The target is the oxidoreductase YusZ from Paenibacillus larvae.

Target sequence: MEVNFFGTVAVTKEVLPFMREQGRGKIVLISSISGRVGFPSLAPYAASKFALEGFAESLRHEASPLGIDIILIEPGPFQTGIWEKSISSAQDRIAHSCLKKETARLEKEIRKSAASAGNPMDVIEILLQSLRAKHPKLRYTVGKGIRPTLAAKAFFPWRSFEKIVQRMLSKD

Starting binder, a nanobody numbered sequentially along its chain: QLQLVESGGGLVQAGGSMRLSCAASGSASTVLSGWHRQAPGKQRELVAAIFGSYKDYDDSVKGRFTISRDNTKNTVYLQMNSLKVEDTAVYYCARLPLLGVLVLYWGQGTQVTVSS

Computed backbone of the complex, before any changes:
Amino acid sequence: MEVNFFGTVAVTKEVLPFMREQGRGKIVLISSISGRVGFPSLAPYAASKFALEGFAESLRHEASPLGIDIILIEPGPFQTGIWEKSISSAQDRIAHSCLKKETARLEKEIRKSAASAGNPMDVIEILLQSLRAKHPKLRYTVGKGIRPTLAAKAFFPWRSFEKIVQRMLSKD
Amino acid sequence: QLQLVESGGGLVQAGGSMRLSCAASGSASTVLSGWHRQAPGKQRELVAAIFGSYKDYDDSVKGRFTISRDNTKNTVYLQMNSLKVEDTAVYYCARLPLLGVLVLYWGQGTQVTVSS
């Protein structure tokens, strides 16, 4: 199991008592479509994300009566990597810069670095949607093709779905 | 622990303006900062959020409210203009720090009352 999963669980368990006392809270976990669907060459990553999905689902049953929202954001692979890199970059530049005019250039640089695979602002927009919701869903997907892929896995028998995945990957 | 203190609330007449401040201590890194409000008998709702230069607003406050940030003071502001009676609420500062997981932290809240 990846260290990131156990670290995530540990931090979550540390904050729950404080939120329980307040009778309110939101915990947002960044998962992936790889927590819902296994792809070749991603087995250890997918295992850690599947574990995170199970953890969040189980915890939500316990947390919701206490007024605590457990929320999963499920980006596609490119959005997940770009999101994490862009957040770190944005925080570092904001922390080191006291100049307000640097904020516009920072946003432009984030968008440029994400251009080849996706826009990290898509993850931020979905995060904001989840925070705005009065009764947030457990899961919010981000990215093109994610929802059809999940629907295909749910609808087709495994052999049929396996063939679909194999065809997608052999096309490049 | 991240500690958040809101200030700047009070009573204002409709059409007036007010600026809320939220100072943070403890945590150095915040991914997303925002303001929520809760009117009597209502659920808490997000009214404004800021990430870098990106700003997002609830439709009910667009054009009237402006969120901004001063990193040197670790403070986030909400400038509220053209206030309406329906803006009456307790306003809560919220921060979403990077701690390996995204946890939403709240301040104690500051009352804003808009009289007609």
């Amino acid at each position: 199991m990846e260290v990131n999963f156990f670290g995530t669980v540990a931090v979550t368990k540390e904050v729950l008592p404080f939120m329980r006392e307040q009778g309110r809270g939101k915990i947002v976990l960044i998962s992936s479509i790889s927590g819902r669907v296994g792809f070749p060459s991603l087995a250890p990553y997918a295992a850690s994300k599947f574990a995170l999905e199970g953890f969040a689902e189980s915890l939500r049953h316990e947390a919701s009566p206490l007024g605590i929202d457990i929320i999963l954001i499920e980006p596609g692979p490119f959005q997940t990597g770009i999101w994490e890199k862009s957040i770190s970059s944005a925080q570092d530049r904001i922390a080191h810069s006291c100049l307000k005019k640097e904020t516009a250039r920072l946003e432009k640089e984030i968008r440029k670095s994400a251009a080849s695979a996706g826009n990290p602002m898509d993850v931020i927009e979905i995060l904001l949607q989840s925070l705005r919701a009065k009764h947030p869903k457990l899961r919010y997907t981000v990215g093109k093709g994610i929802r059809p892929t999940l629907a295909a896995k749910a609808f087709f028998p495994w052999r049929s779905f396996e063939k679909i995945v194999q065809r997608m990957l052999s096309k490049d | 622990q991240l500690q958040l203190v809101e200030s700047g609330g009070g009573l204002v007449q409709a059409g007036g303006s007010m600026r809320l401040s939220c100072a943070a201590s403890g945590s150095a890194s915040t991914v997303l900062s925002g303001w929520h409000r809760q009117a009597p008998g209502k659920q808490r709702e997000l009214v404004a959020a800021i990430f870098g230069s990106y700003k997002d607003y609830d439709d009910s406050v667009k054009g009237r409210f402006t969120i901004s940030r001063d990193n040197t003071k670790n403070t986030v502001y909400l400038q509220m203009n053209s206030l309406k009676v329906e803006d009456t609420a307790v306003y809560y500062c919220a921060r979403l720090p990077l701690l390996g997981v995204l946890v939403l932290y709240w301040g104690q809240g500051t009352q804003v009352t808009v009289s007609s």

All structures and binding effects here are computed estimates that only experiments could confirm.

## Candidate 1

Binder Y54 rests on target M121 and I124, while binder L99 grazes target V11. Does predicted binding rise after swapping Y to H at position 54 and L to Y at position 99?

No, it stays about flat, and the starting design remains the baseline. H54 keeps target M121 but loses I124, and Y99 only brushes target Q91. Both binder positions appear to allow some variation.

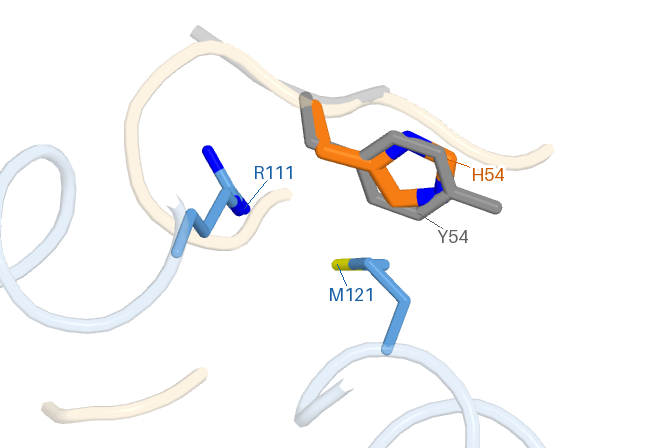
Y (gray) to H (orange) at position 54, with target R111 and M121 in blue and the old binder overlaid on the new pose. These views use one predicted model apiece and draw its polar contacts as dashes; only those that persist from model to model count as bonds in the text.

## Candidate 2

Binder V31 contacts target I87, while D58 and G100 skim target R132 and T8, respectively. Do V to F at position 31, D to S at position 58 and G to V at position 100 impair predicted binding?

No, it is left largely intact, and the baseline stands. F31 reaches target W83, L106 and I124, V100 meets target V11, and S58 makes no lasting contact. The added hydrophobic contacts bring no net gain.

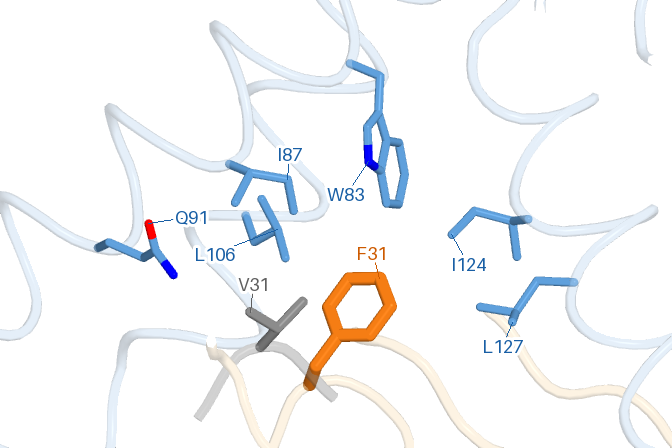
V to F at position 31, among target W83, I87, L106 and I124.

## Candidate 3

Binder L98 lies against target Q91, and L104 both touches target K26 and hydrogen-bonds to it, backbone to backbone. Do L to V at position 98 and L to N at position 104 leave predicted binding unchanged?

No, it goes down, and neither swap is kept. The complex cannot be modelled reliably, so the new contacts are unknown. Shortening one leucine or making the other polar may cost useful packing.

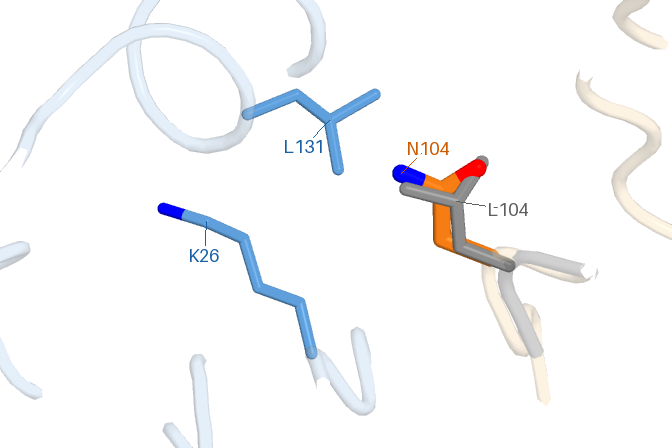
L to N at position 104, with target K26 and L131.

## Candidate 4

Binder L32 sits on target L128, and L98 on target Q91. If L to T at position 32 and L to K at position 98 went in, would the modelled complex be more or less stable?

Less stable, so the baseline holds. No dependable binding arrangement emerges. A small polar threonine plausibly covers the target's leucine poorly, though the charged lysine could equally be responsible.

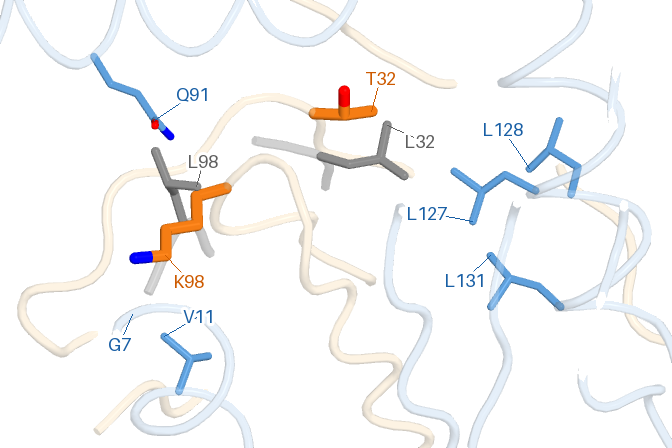
L to K at position 98 and L to T at position 32, with target Q91, L127 and L128.

## Candidate 5

Binder S29 scarcely reaches target Q91, and G52 has no consistent partner. Could S to F at position 29 and G to N at position 52 weaken the predicted interaction?

Unlikely; they are expected to strengthen it greatly, and this becomes the baseline. F29 settles on target A90 and Q91, while N52 just brushes target S86 and A90. Binder L98 loses its packing with target Q91, as does V101 with target V11. An aromatic ring covering the helix surface probably explains the gain, but the two swaps are not tested apart.

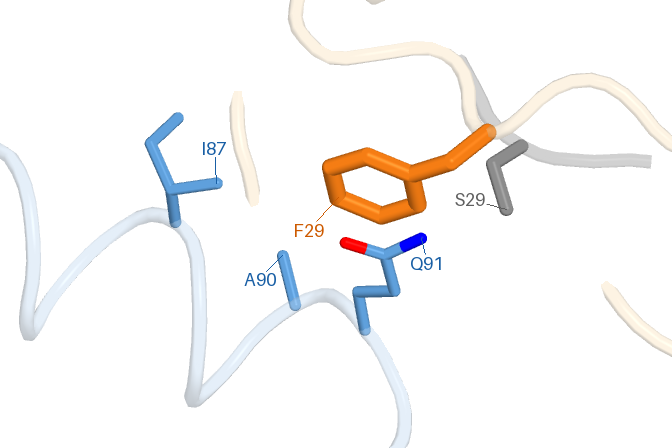
S to F at position 29, beside target I87, A90 and Q91.

## Candidate 6

Binder N52 skims target S86 and A90, and V103 contacts target V15. Binder L102 pairs its backbone with target V28 and nestles among target V28, I30, W83 and L127. Does predicted binding rise after N to E at position 52, L to I at position 102 and V to P at position 103?

No, it falls sharply, and the swaps are dropped. The binder cannot be placed with confidence. Proline may distort the backbone pairing next door, or isoleucine's branching may fit poorly; the new charge is also a suspect.

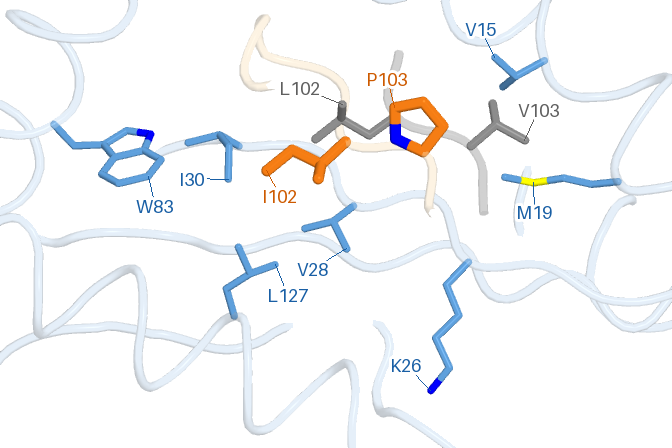
L to I at position 102 and V to P at position 103, with target V15, V28, I30 and W83.

## Candidate 7

Binder F51 leans on target M121 and I124, while P97 makes no regular contact. Do F to Y at position 51 and P to V at position 97 impair predicted binding?

No, they improve it, and both join the baseline. Y51 keeps the old partners and adds target I87 and P120. V97 stays off the target, but neighbouring L98 regains target Q91. Tyrosine may fit better between the helices, or removing proline may let the loop settle.

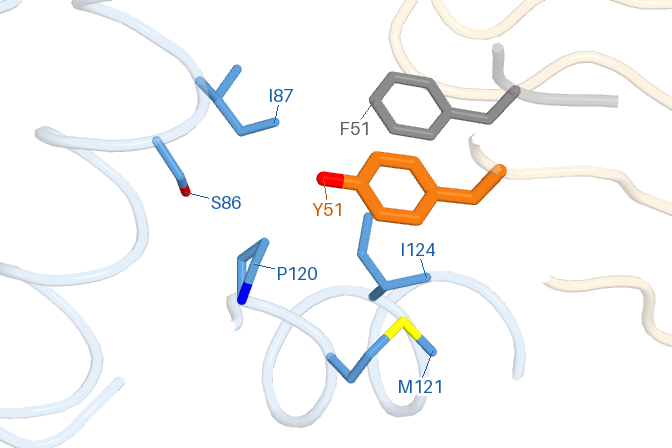
F to Y at position 51, among target I87, P120, M121 and I124.

## Candidate 8

Binder L102 occupies the target's hydrophobic cluster and bonds to the backbone of target V28, as L104 does to target K26. Do L to I at position 102 and L to D at position 104 leave predicted binding unchanged?

No, it drops steeply, so the baseline stays. There is no trustworthy structure to inspect. Isoleucine may again be the wrong shape, and partly burying an aspartate would mean stripping water from a charge.

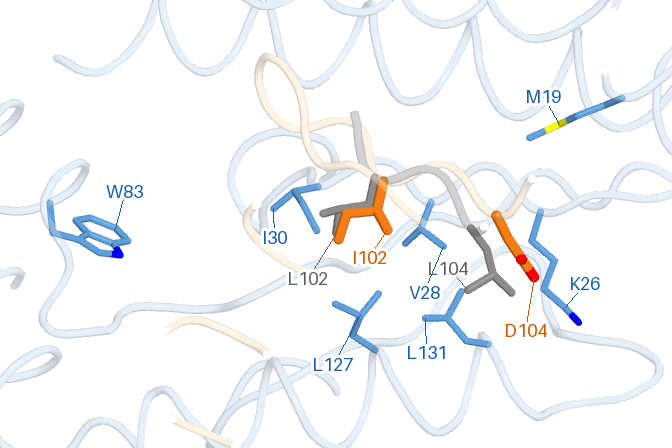
L to I at position 102 and L to D at position 104, with target K26, V28, I30 and L131.

## Candidate 9

Binder L32 touches target I124 and L128, and L98 touches target Q91. With L to H at position 32 and L to F at position 98, would the modelled complex be more or less stable?

Much less stable, and both swaps are discarded. The binder's placement is too uncertain to assign contacts. Rigid rings may not fit where leucines do, and histidine also brings polarity to a greasy patch.

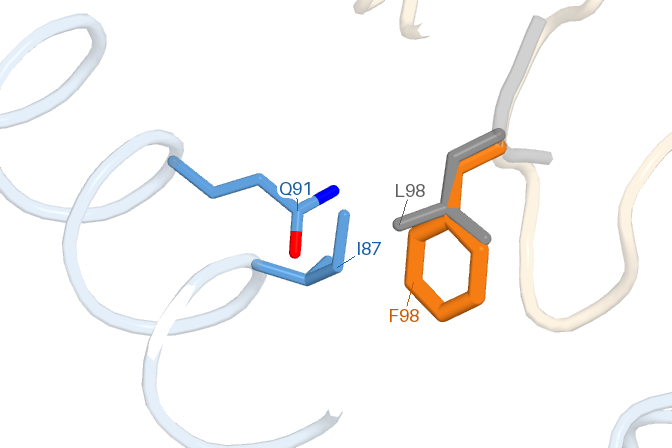
L to F at position 98, near target I87 and Q91.

## Candidate 10

Binder N52 now grazes target R111, D58 forms a salt bridge with target R132, and L102 sits among target V28, I30, W83 and L127. Could N to D at position 52, D to Y at position 58 and L to W at position 102 weaken the predicted interaction?

Yes, a large weakening is expected, and the baseline is retained. W102 keeps leucine's partners and backbone bond, and D52 still grazes target R111. Y58 loses the salt bridge, while binder L46 loses a backbone hydrogen bond to the same target R132. These losses, or crowding by tryptophan, could account for the decline.

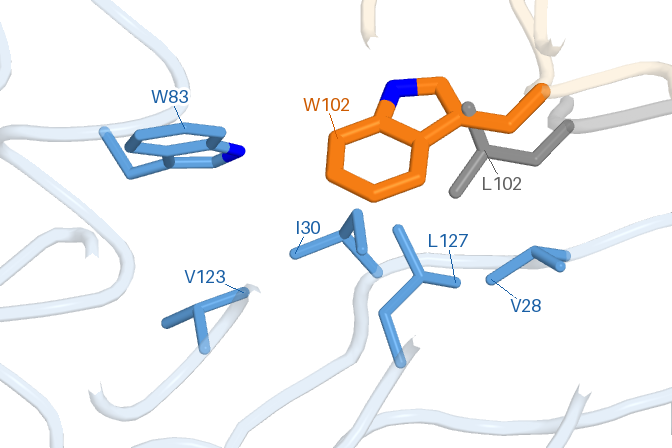
L to W at position 102, among target V28, I30, W83 and L127.

## Candidate 11

Binder L32 rests on target I124 and L128, G100 skims target T8, and V101 contacts target T8, I27 and L29. Does predicted binding rise after L to F at position 32, G to D at position 100 and V to A at position 101?

No, it falls, and nothing is carried forward. F32 lies on target L127 and L128, D100 meets target G7, and A101 makes only glancing contacts. Alanine may be too small here, although either other swap could contribute.

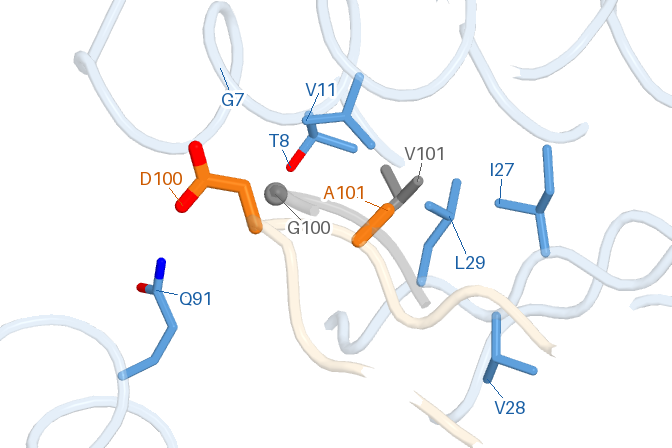
V to A at position 101 and G to D at position 100, with target G7, T8, I27 and L29.

## Candidate 12

Binder D58 pairs with target R132, and L102 is surrounded by target V28, I30, W83 and L127. Do D to E at position 58 and L to D at position 102 impair predicted binding?

Yes, severely, and the baseline stands. No credible bound arrangement is found. Since glutamate preserves the charge at position 58, the likelier cause is aspartate's charge entering a hydrophobic cluster.

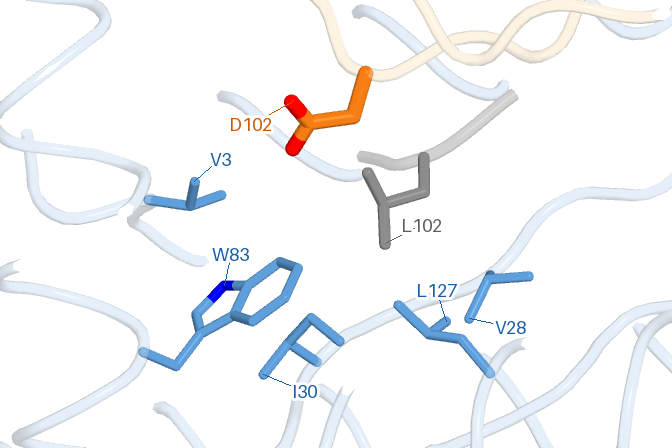
L to D at position 102, overlaid on the earlier design's pose, with target V28, I30, W83 and L127.

## Candidate 13

Binder Y54 contacts target M121, and L99 lightly touches target V11. Do Y to F at position 54 and L to F at position 99 leave predicted binding unchanged?

Yes, roughly unchanged, so the swaps are not adopted. F54 still meets target M121, and F99 sits more fully on target V11. The tyrosine hydroxyl seems dispensable here.

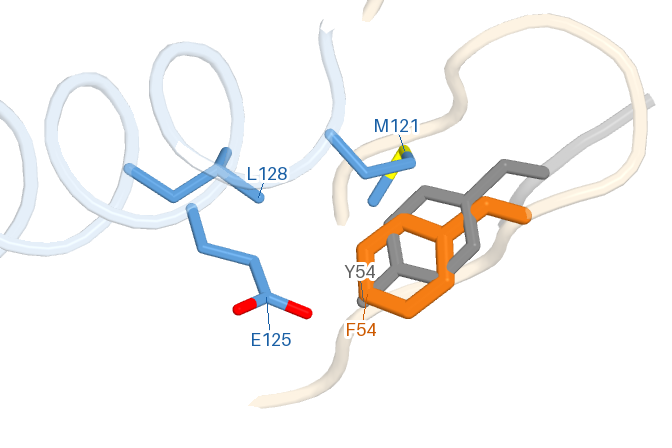
Y to F at position 54, near target M121, E125 and L128.

## Candidate 14

Binder A28 and S33 have no stable partners, while V101 touches target T8, I27 and L29. With A to G at position 28, S to M at position 33 and V to P at position 101, would the modelled complex be more or less stable?

More stable, and all three enter the baseline. G28 brushes target E107, M33 stays off the target, and P101 rests on target T8 and V11. Binder F29 gains target I87, and L32 trades target I124 for L127. Proline may hold its loop in a suitable shape, but the other swaps could help by repositioning their neighbours.

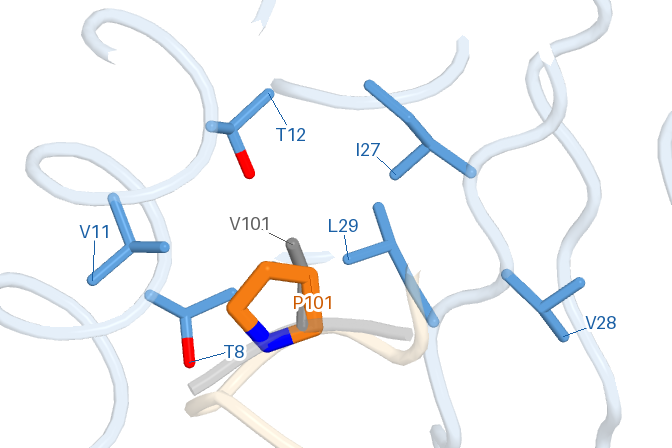
V to P at position 101, with target T8, V11, I27 and L29.

## Candidate 15

Binder Y51 covers target P120, M121 and I124, and L98 contacts target I87 and Q91. Could Y to F at position 51 and L to K at position 98 weaken the predicted interaction?

Yes, they likely weaken it, and the baseline is kept. F51 loses target P120, and K98 merely skims target I87. This echoes candidates 7 and 4, suggesting preferences for tyrosine and leucine without separating their effects.

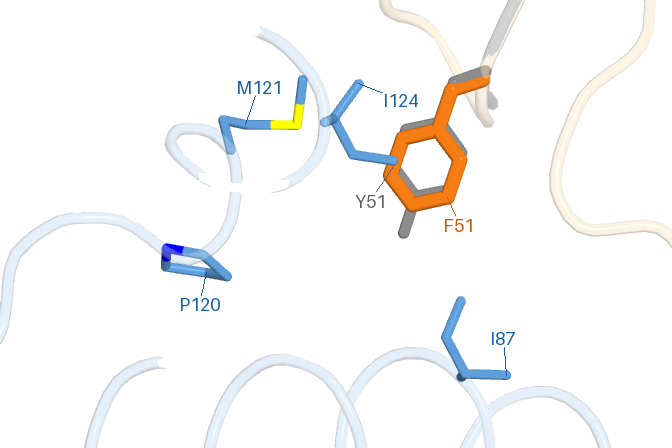
Y to F at position 51, among target I87, P120, M121 and I124.

## Candidate 16

Binder G28 grazes target E107, the backbone of T30 hydrogen-bonds to target E107 and R111, and P101 sits on target T8 and V11. Does predicted binding rise after G to R at position 28, T to D at position 30 and P to Y at position 101?

No, it falls a long way, and the swaps are rejected. R28 brushes target Q91, and D30 keeps only the bond to target R111. Y101 contacts target T8, V11, T12, I27 and L29 and adds hydrogen bonds, so the contacts explain the loss poorly. Aspartate near target E107 may be repelled, or tyrosine may strain the loop.

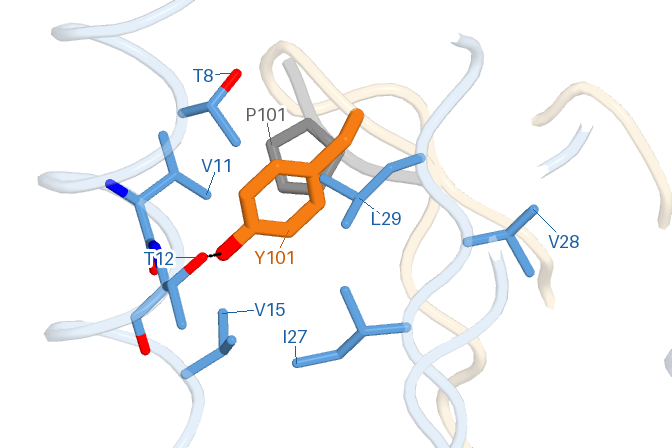
P to Y at position 101, with target T8, V11, T12, I27 and L29.

## What the target wants

Candidate 14 is the best design overall, with predicted binding far better than at the start. It carries G28, F29, M33, Y51, N52, V97 and P101.

Final sequence: QLQLVESGGGLVQAGGSMRLSCAASGSGFTVLMGWHRQAPGKQRELVAAIYNSYKDYDDSVKGRFTISRDNTKNTVYLQMNSLKVEDTAVYYCARLVLLGPLVLYWGQGTQVTVSS

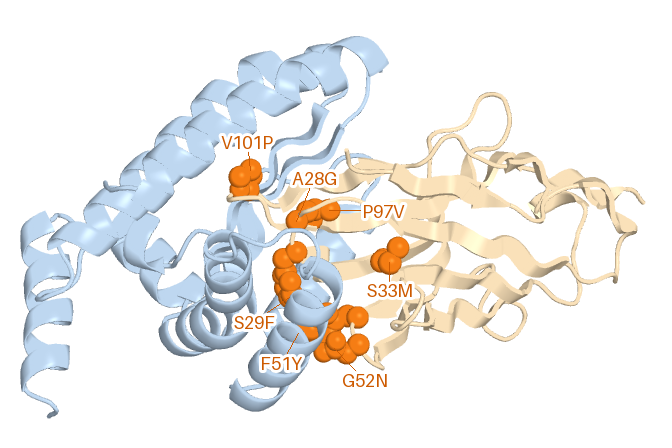
The final complex, with the target pale blue, the binder pale orange and the side chains changed from the start as orange spheres.

The predictions favor a binder that pairs its backbone at positions 102 and 104 with the target strand at V28 and K26, and covers the nearby helices with hydrophobic side chains. Leucine appears preferred at binder positions 32, 98, 102 and 104. Every candidate replacing one fares worse, by a large margin whenever position 102 is involved, though always alongside other swaps.

The favored design also sets F29 against target I87, A90 and Q91, Y51 against target P120, M121 and I124, and a compact P101 against target T8 and V11. Acidic binder residues D56 and D58 answer the charge of target R132, and the backbone of binder T30 bonds to target E107 and R111. Binder positions 54 and 99 tolerate the aromatic alternatives tried.

The predictions argue against polar or charged replacements for those leucines, against changing their size or branching, and against assuming that a larger side chain with more contacts makes a better design.